# Editing a minibinder against a Uma2 family endonuclease

The target, a Uma2 family endonuclease from a Bryobacterales bacterium (possibly one domain of it): MVMSSTTLVPVEEYLRYSEKPNCEYKDGVVYPKAMPAKFHSIIQSALLMLLRAQGVRPLPELTVRISATKYLVPDVVVASRFPGPYPTEPVQLCCEILSPEDRLVAMLGKCEEYHAWGVPFCWVIDPVKRTAWEYHSGLEPLRVATDLRAGELAVNLEELFSELDSGPI

The starting minibinder, 69 residues long: MSEERRRKVRLLAQYINILPVGSDLSPLFSLIERIRKVFGDGVIIDIEKEEDEDRVFFFVNVEELLEKQ

The two are predicted to dock like this:
């Protein structure tokens, strides 16, 4: 008897995935992540550098285990330490960078999952519109004009978005 | 709409208030009170609504009236 392969995937099978592209996992369903466009990658690279310049160690594309059956992959995370191969304790900051097919309200929903896990600070960045949002736990999403802030961290938006205007990359 | 009375405004800030569909609007009114404390009573607060099956998104635009001539 052949079982259908279009239904649920056990979490232990998901954890053995070693193939590309990166995937997220929620309650038996494996979700491929959107393929990053050039502007997404430029902003992600710049964000890592600007955060590192402030004395923190940001990590890109780190899978986080927010519950026994939920594995998400924030574009950038900041934490004081990263125990194990996948964090099971909340990080301090999760950043999401929109790909062309992403919608802002969908990313705000993802931030709420991080908040429920215990993350205090989230950022959402749109490289195409050059807009940025702070969505911190217990507060409303706020569009910021000058700096993205998370506690003592601050990233200047002019510096961040100017990377989209750099020469032949 | 009344296009004869078009007003020119400058956006000072934008917030999103996210609530479950059908829920109490007290959090939205609390946000508006906080905005008035920060920006003063002279600002225009324009609210746009978007809705999913589960959620209502109130885009709260804080605007300054630009009156010339």
């Amino acid at each position: 008897m052949v079982m259908s392969s279009t239904t649920l995937v056990p979490v232990e099978e998901y954890l053995r995935y070693s193939e590309k592209p990166n995937c997220e996992y929620k309650d038996g369903v494996v979700y491929p992540k959107a393929m990053p466009a050039k502007f997404h990658s430029i902003i992600q690279s710049a964000l890592l550098m600007l955060l590192r310049a402030q004395g923190v160690r940001p990590l890109p594309e780190l899978t986080v285990r927010i519950s026994a059956t939920k594995y998400l992959v924030p574009d950038v995370v900041v934490a004081s330490r990263f125990p194990g191969p996948y964090p099971t304790e909340p990080v301090q900051l999760c950043c999401e960078i929109l790909s062309p097919e992403d919608r802002l309200v969908a990313m705000l929903g993802k931030c709420e999952e991080y908040h429920a896990w215990g993350v205090p600070f989230c950022w959402v960045i749109d490289p195409v519109k050059r807009t940025a949002w702070e969505y911190h736990s217990g507060l409303e999403p706020l569009r910021v004009a000058t700096d993205l802030r998370a506690g003592e961290l601050a990233v200047n938006l002019e510096e961040l978005f100017s990377e989209l205007d750099s020469g032949p990359i | 709409m009344s296009e004869e009375r078009r007003r020119k405004v400058r956006l000072l800030a934008q917030y999103i208030n996210i609530l479950p569909v059908g829920s109490d609007l007290s959090p939205l009114f609390s946000l508006i009170e906080r905005i008035r404390k920060v920006f003063g009573d002279g600002v225009i607060i324009d609210i746009e609504k978007e809705e999913d099956e589960d959620r209502v998104f109130f885009f709260v635009n804080v605007e300054e009236l630009l009156e010339k001539q």

All structures and binding outcomes here came from computational prediction, and none was measured experimentally.

The site combined a helical surface, the strand residues W133 and Y135, and a loop running from E140 to R143. The binder's first strand lay along that loop, with Q14 and I16 making backbone hydrogen bonds to the target's R143 and P141. From the binder's second helix, L31 and R34 met the target's E140. On its third strand, F57 and F59 covered the target's V105, and R55 formed a salt bridge with E112.

## N to Q at position 17

Changing N to Q at position 17 improved the modelled interface, and this variant became the running best. Both amides, on the binder's first strand, only grazed the target's E140, so the contacts did not explain the gain.

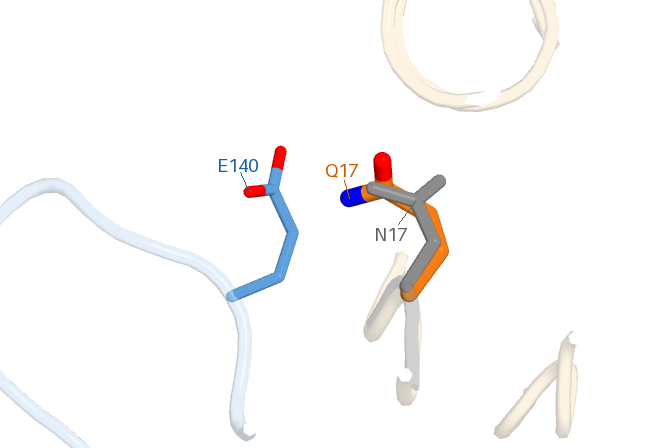
N to Q at position 17 beside E140, with the old side chain gray, the new one orange and target residues blue. Only one of the repeated predictions is pictured each time, with dashes for its possible hydrogen bonds; the text goes by what most predictions agree on, which may be fewer bonds.

## D to F at position 52

D to F at position 52 was predicted to be advantageous and was carried forward with Q17. The aspartate, on the second strand, had made no lasting contact, whereas the phenylalanine lay against the target's R103, V105 and A106. Covering this largely nonpolar patch probably outweighed the loss of contact between the binder's I18 and the target's L108.

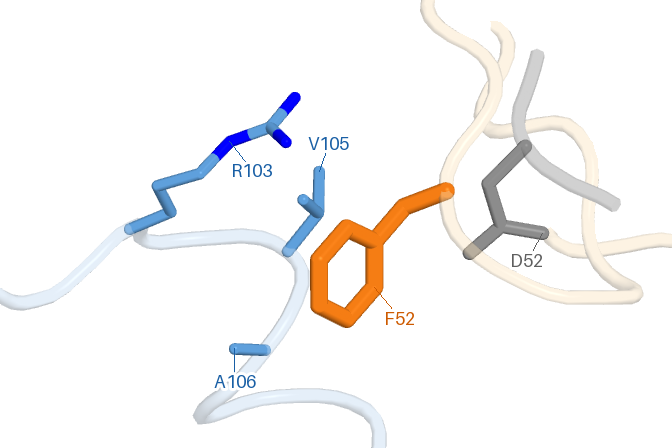
D to F at position 52, with the target's R103, V105 and A106.

## I to M at position 16, F to Y at position 52

With I to M at position 16 and F to Y at position 52, the modelled interface deteriorated sharply. M16 still touched the target's L108, W133 and P141, but Y52 no longer reached R103. The backbone bonds from binder positions 14 and 16 disappeared, as did the salt bridge from R34. New hydrogen bonds to the target's E140 suggested a shifted strand, though neither edit could be blamed alone.

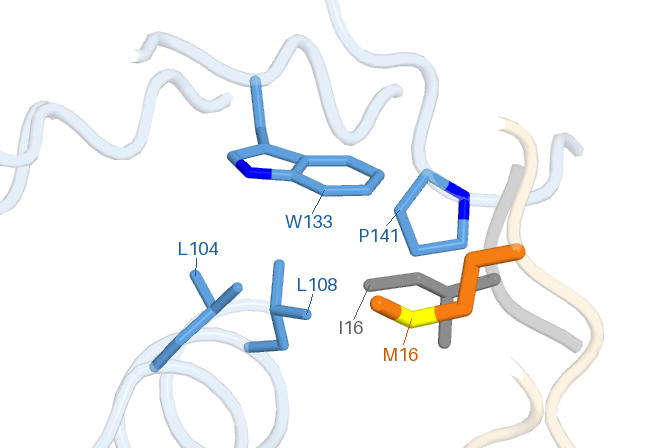
I to M at position 16, with the target's L104, L108, W133 and P141.

## F to Y at position 52, F to E at position 59

Pairing F to Y at position 52 with F to E at position 59 was predicted to be damaging. Y52 kept the phenylalanine's contacts, while E59 let go of the target's L104 and V105. A carboxylate is a poor cover for aliphatic side chains, which made position 59 the likelier cause.

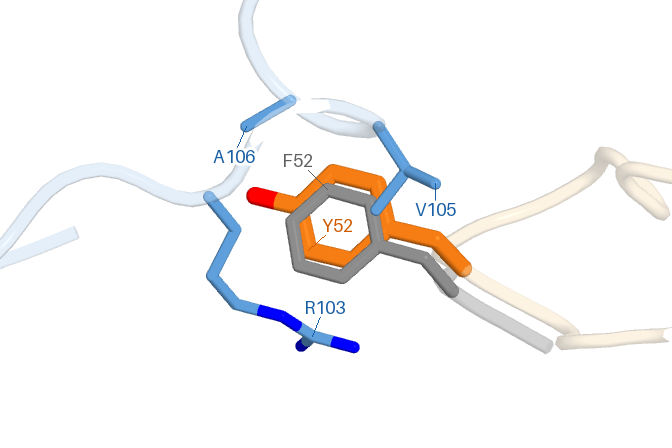
F to Y at position 52, with the target's R103, V105 and A106.

## I to T at position 16, Q to R at position 17

The modelled interface deteriorated greatly with I to T at position 16 and Q to R at position 17. The smaller, polar threonine hydrogen-bonded to the backbone of the target's P141, but lost L108, W133 and the backbone-to-backbone pairing. R17 formed no salt bridge with the target's E140, and the binder's Q14 lost its hydrogen bonds to R143. The first strand seemed to have loosened.

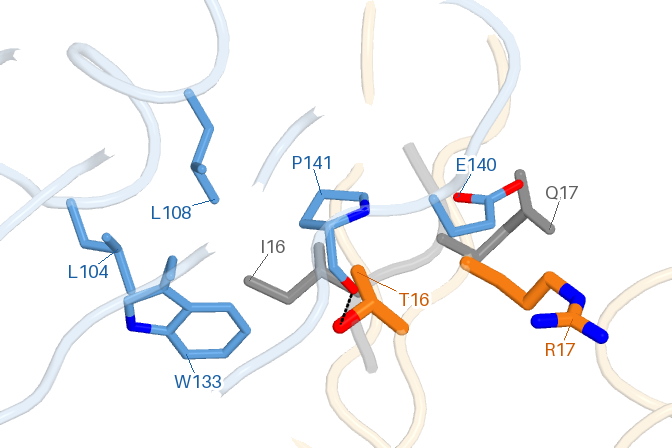
I to T at position 16 and Q to R at position 17, with the target's L104, L108, W133, E140 and P141.

## Q to E at position 14, R to I at position 34

Together, Q to E at position 14 and R to I at position 34 were predicted to be severely damaging. E14 gained a salt bridge to the target's R143 but lost its backbone bond there. I34 could not replace the arginine's salt bridge to E140, and the binder's I16 lost its backbone bond too. The new charge pairing did not appear to compensate.

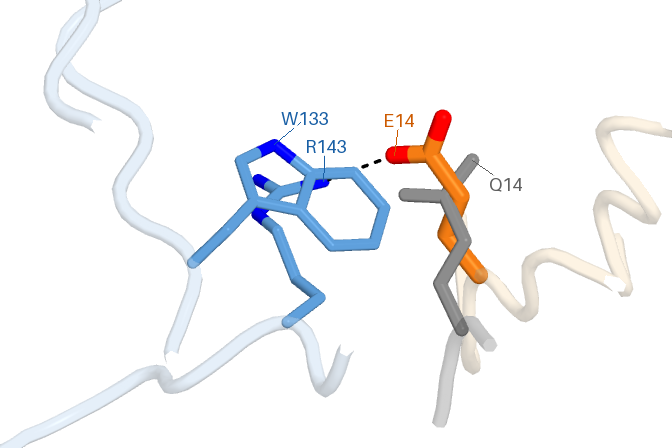
Q to E at position 14, with the target's W133 and R143.

## L to Y at position 31

L to Y at position 31 made the modelled interface deteriorate. The tyrosine, on the second helix, rested on the target's E140 as the leucine had, but the backbone bonds from the binder's Q14 and I16 were lost. The bulkier ring may have pushed the target loop and binder strand apart.

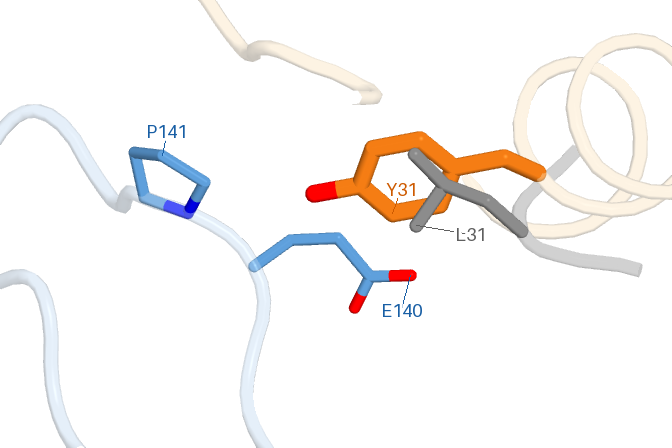
L to Y at position 31, with the target's E140 and P141.

## F to Y at position 59

F to Y at position 59 was predicted to be tolerated, leaving the running best in place. The tyrosine only brushed the target's L104 and V105, where the phenylalanine had packed against them. Close packing here was perhaps less important than keeping an uncharged ring.

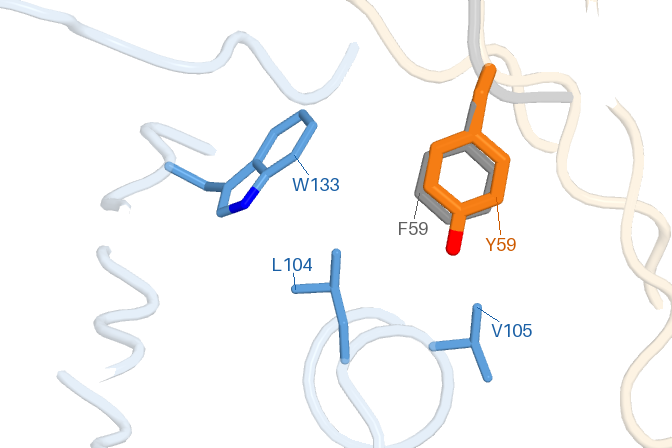
F to Y at position 59, with the target's L104, V105 and W133.

## E to K at position 33

The modelled interface was essentially unchanged by E to K at position 33, and the edit was not kept. Neither side chain on the second helix engaged the target, which probably explained why reversing the charge mattered so little.

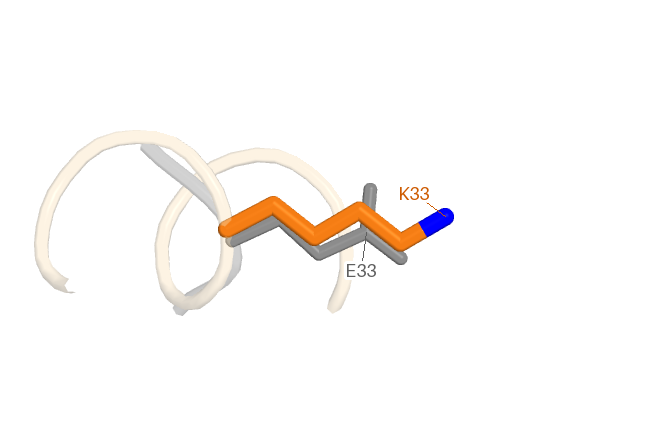
E to K at position 33, with no target residue near enough to be drawn.

## F to Y at position 52

On its own, F to Y at position 52 was predicted to be tolerated, but it was not adopted. Either ring covered the target's R103, V105 and A106. This pointed to M16 and E59 as the main liabilities in the earlier variants containing Y52.

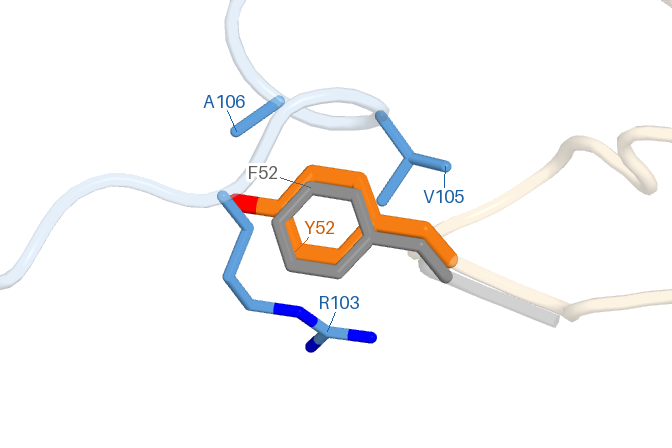
F to Y at position 52, with the target's R103, V105 and A106.

## Q to D at position 17

Q to D at position 17 was predicted to be damaging. A neutral amide that had skimmed the target's E140 became a carboxylate close to it, and repulsion between the like charges was the probable cost.

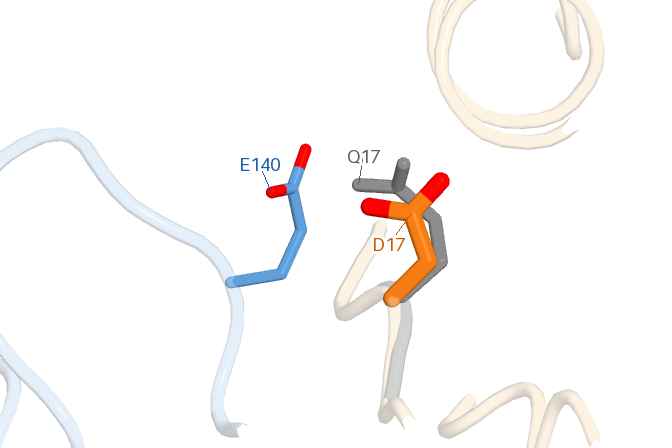
Q to D at position 17, with the target's E140.

## Q to N at position 14

After Q to N at position 14, the modelled interface deteriorated. The shorter amide kept the packing on the target's W133 and R143 and the hydrogen bonds to R143. Only the contact between the binder's F59 and the target's L104 went missing, so the reason remained unclear.

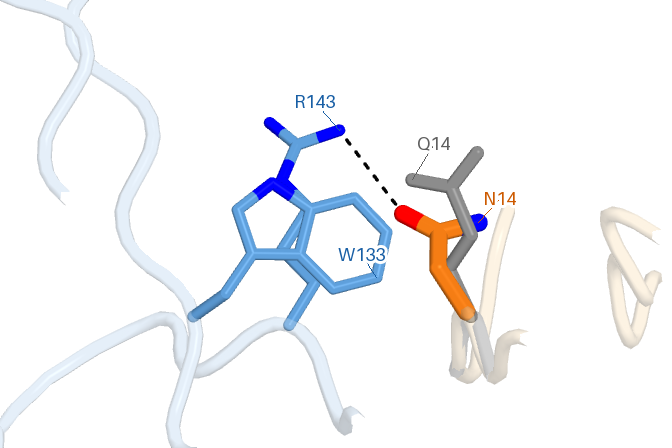
Q to N at position 14, with the target's W133 and R143.

## R to D at position 34, E to R at position 50

R to D at position 34, combined with E to R at position 50, was predicted to be highly damaging. In the running best, R34 paired with the target's E140, while E50, on the second strand, paired with R103 and touched V105. Neither replacement held any contact. Each now carried the same charge as its former partner, a plausible explanation, although their shares could not be separated.

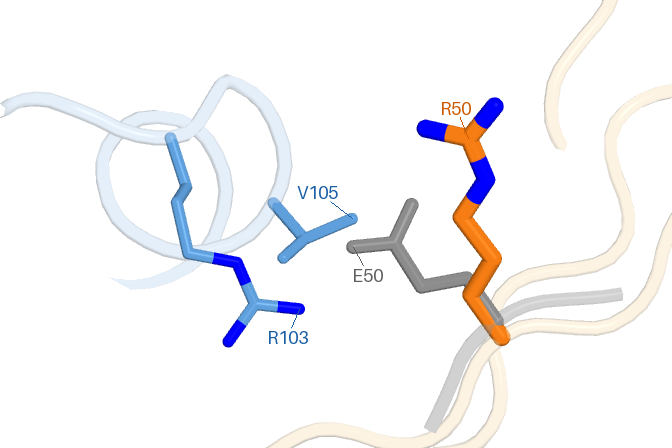
E to R at position 50, with the target's R103 and V105.

## I to L at position 16

The modelled interface deteriorated steeply with I to L at position 16. Leucine retained the contacts with the target's L108, W133 and P141, including the backbone bond, so lost contacts could not account for it. Isoleucine is both hydrophobic and β-branched, which suits a strand. Leucine, methionine and threonine each lack one of those properties, and this position may need both.

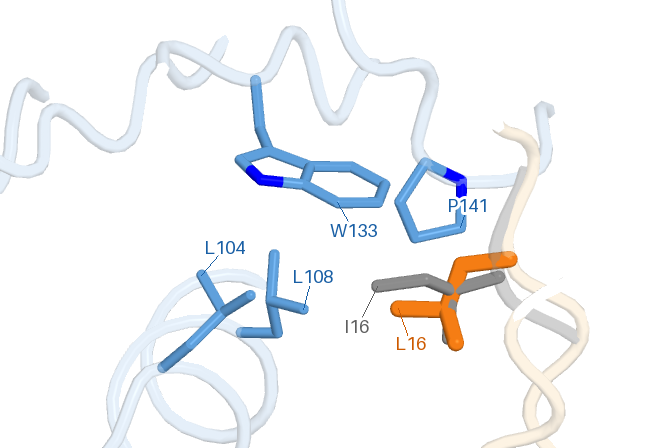
I to L at position 16, with the target's L104, L108, W133 and P141.

## Y to S at position 15, I to Y at position 18

Y to S at position 15 with I to Y at position 18 was predicted to be very damaging. Y15 had rested on the target's L142, and I18 on Y135 and P141, but the variant could not be placed reliably on the target. Lost nonpolar surface at 15 or crowding at 18 could have been responsible.

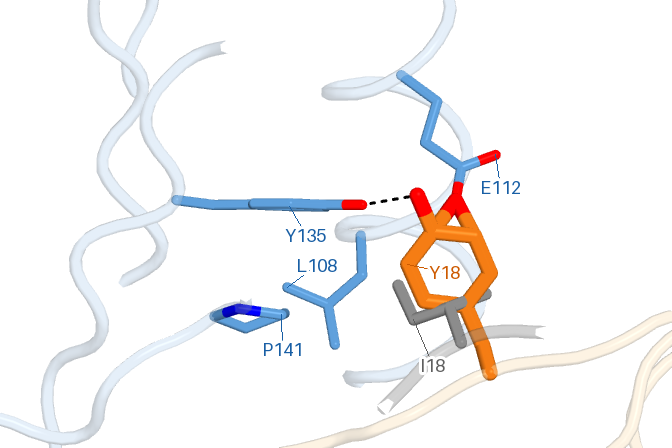
I to Y at position 18, with the target's L108, E112, Y135 and P141.

## F to V at position 52

With F to V at position 52, the modelled interface deteriorated. Valine lost the target's R103 and A106 and scarcely reached V105, while the binder's E50 and F59 also lost packing nearby. It was apparently too small to span the patch that either aromatic ring had covered.

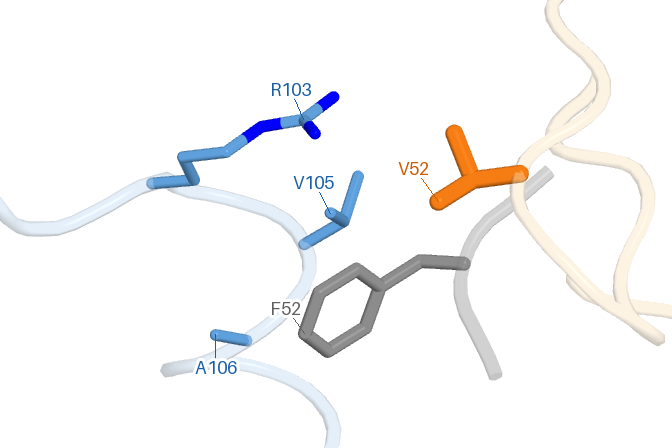
F to V at position 52, with the target's R103, V105 and A106.

## L to M at position 11, Y to L at position 15

L to M at position 11 and Y to L at position 15 improved the modelled interface, giving a new running best. On the first strand, M11 gave up a marginal contact with the target's R143, and L15 packed on L142 as the tyrosine had. Elsewhere, the binder's I16 lost L108 and F52 lost R103. These contacts did not explain the gain, and neither edit was tested alone.

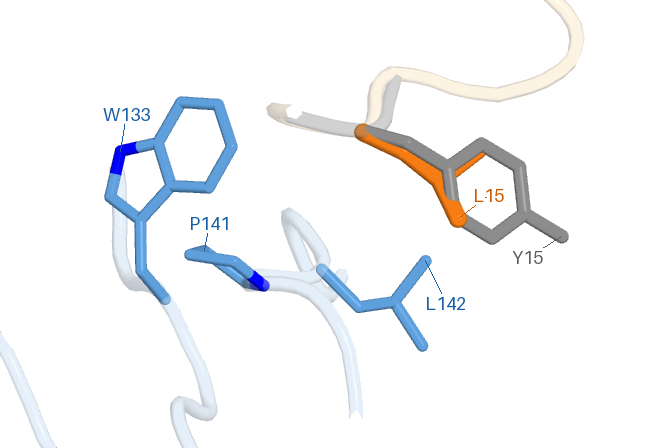
Y to L at position 15, with the target's W133, P141 and L142.

## What this target wants from a binder

The best design overall carried M11, L15, Q17 and F52, and its confidently modelled interface was greatly improved over the start.

Its sequence: MSEERRRKVRMLAQLIQILPVGSDLSPLFSLIERIRKVFGDGVIIDIEKEEFEDRVFFFVNVEELLEKQ

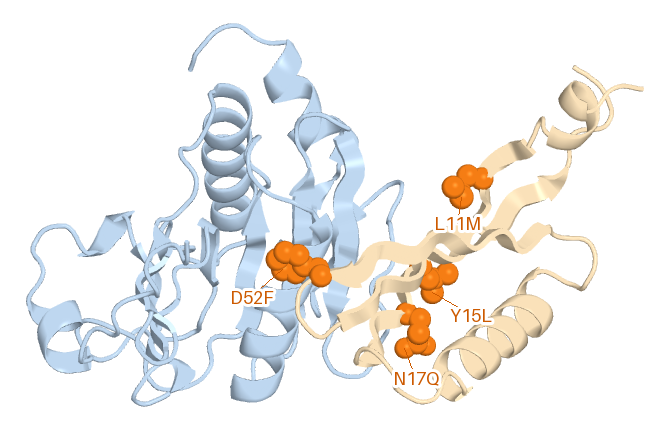
The final complex, with the target pale blue, the binder pale orange and side chains that differ from the start as orange spheres.

The predictions favored a binder strand hydrogen-bonded to the backbone of the target's P141 and R143. Along it, they preferred glutamine at 14, isoleucine at 16 against W133 and P141, and glutamine at 17 beside E140. Leucine at 15 and isoleucine at 18 supplied nonpolar packing on the target's L142 and Y135, respectively.

Over the target's helical patch, the predictions favored an aromatic ring at 52 and accepted either F or Y at 59, alongside the unedited F57. The best design also kept salt bridges from its R34, E50 and R55 to the target's E140, R103 and E112, though none was tested in isolation.

The predictions argued against replacing I16 even with leucine, shortening Q14, placing an acid at 17, enlarging L31 to tyrosine or shrinking F52. Less directly, they also disfavored an acid at 59 and reversed charges at 34 and 50.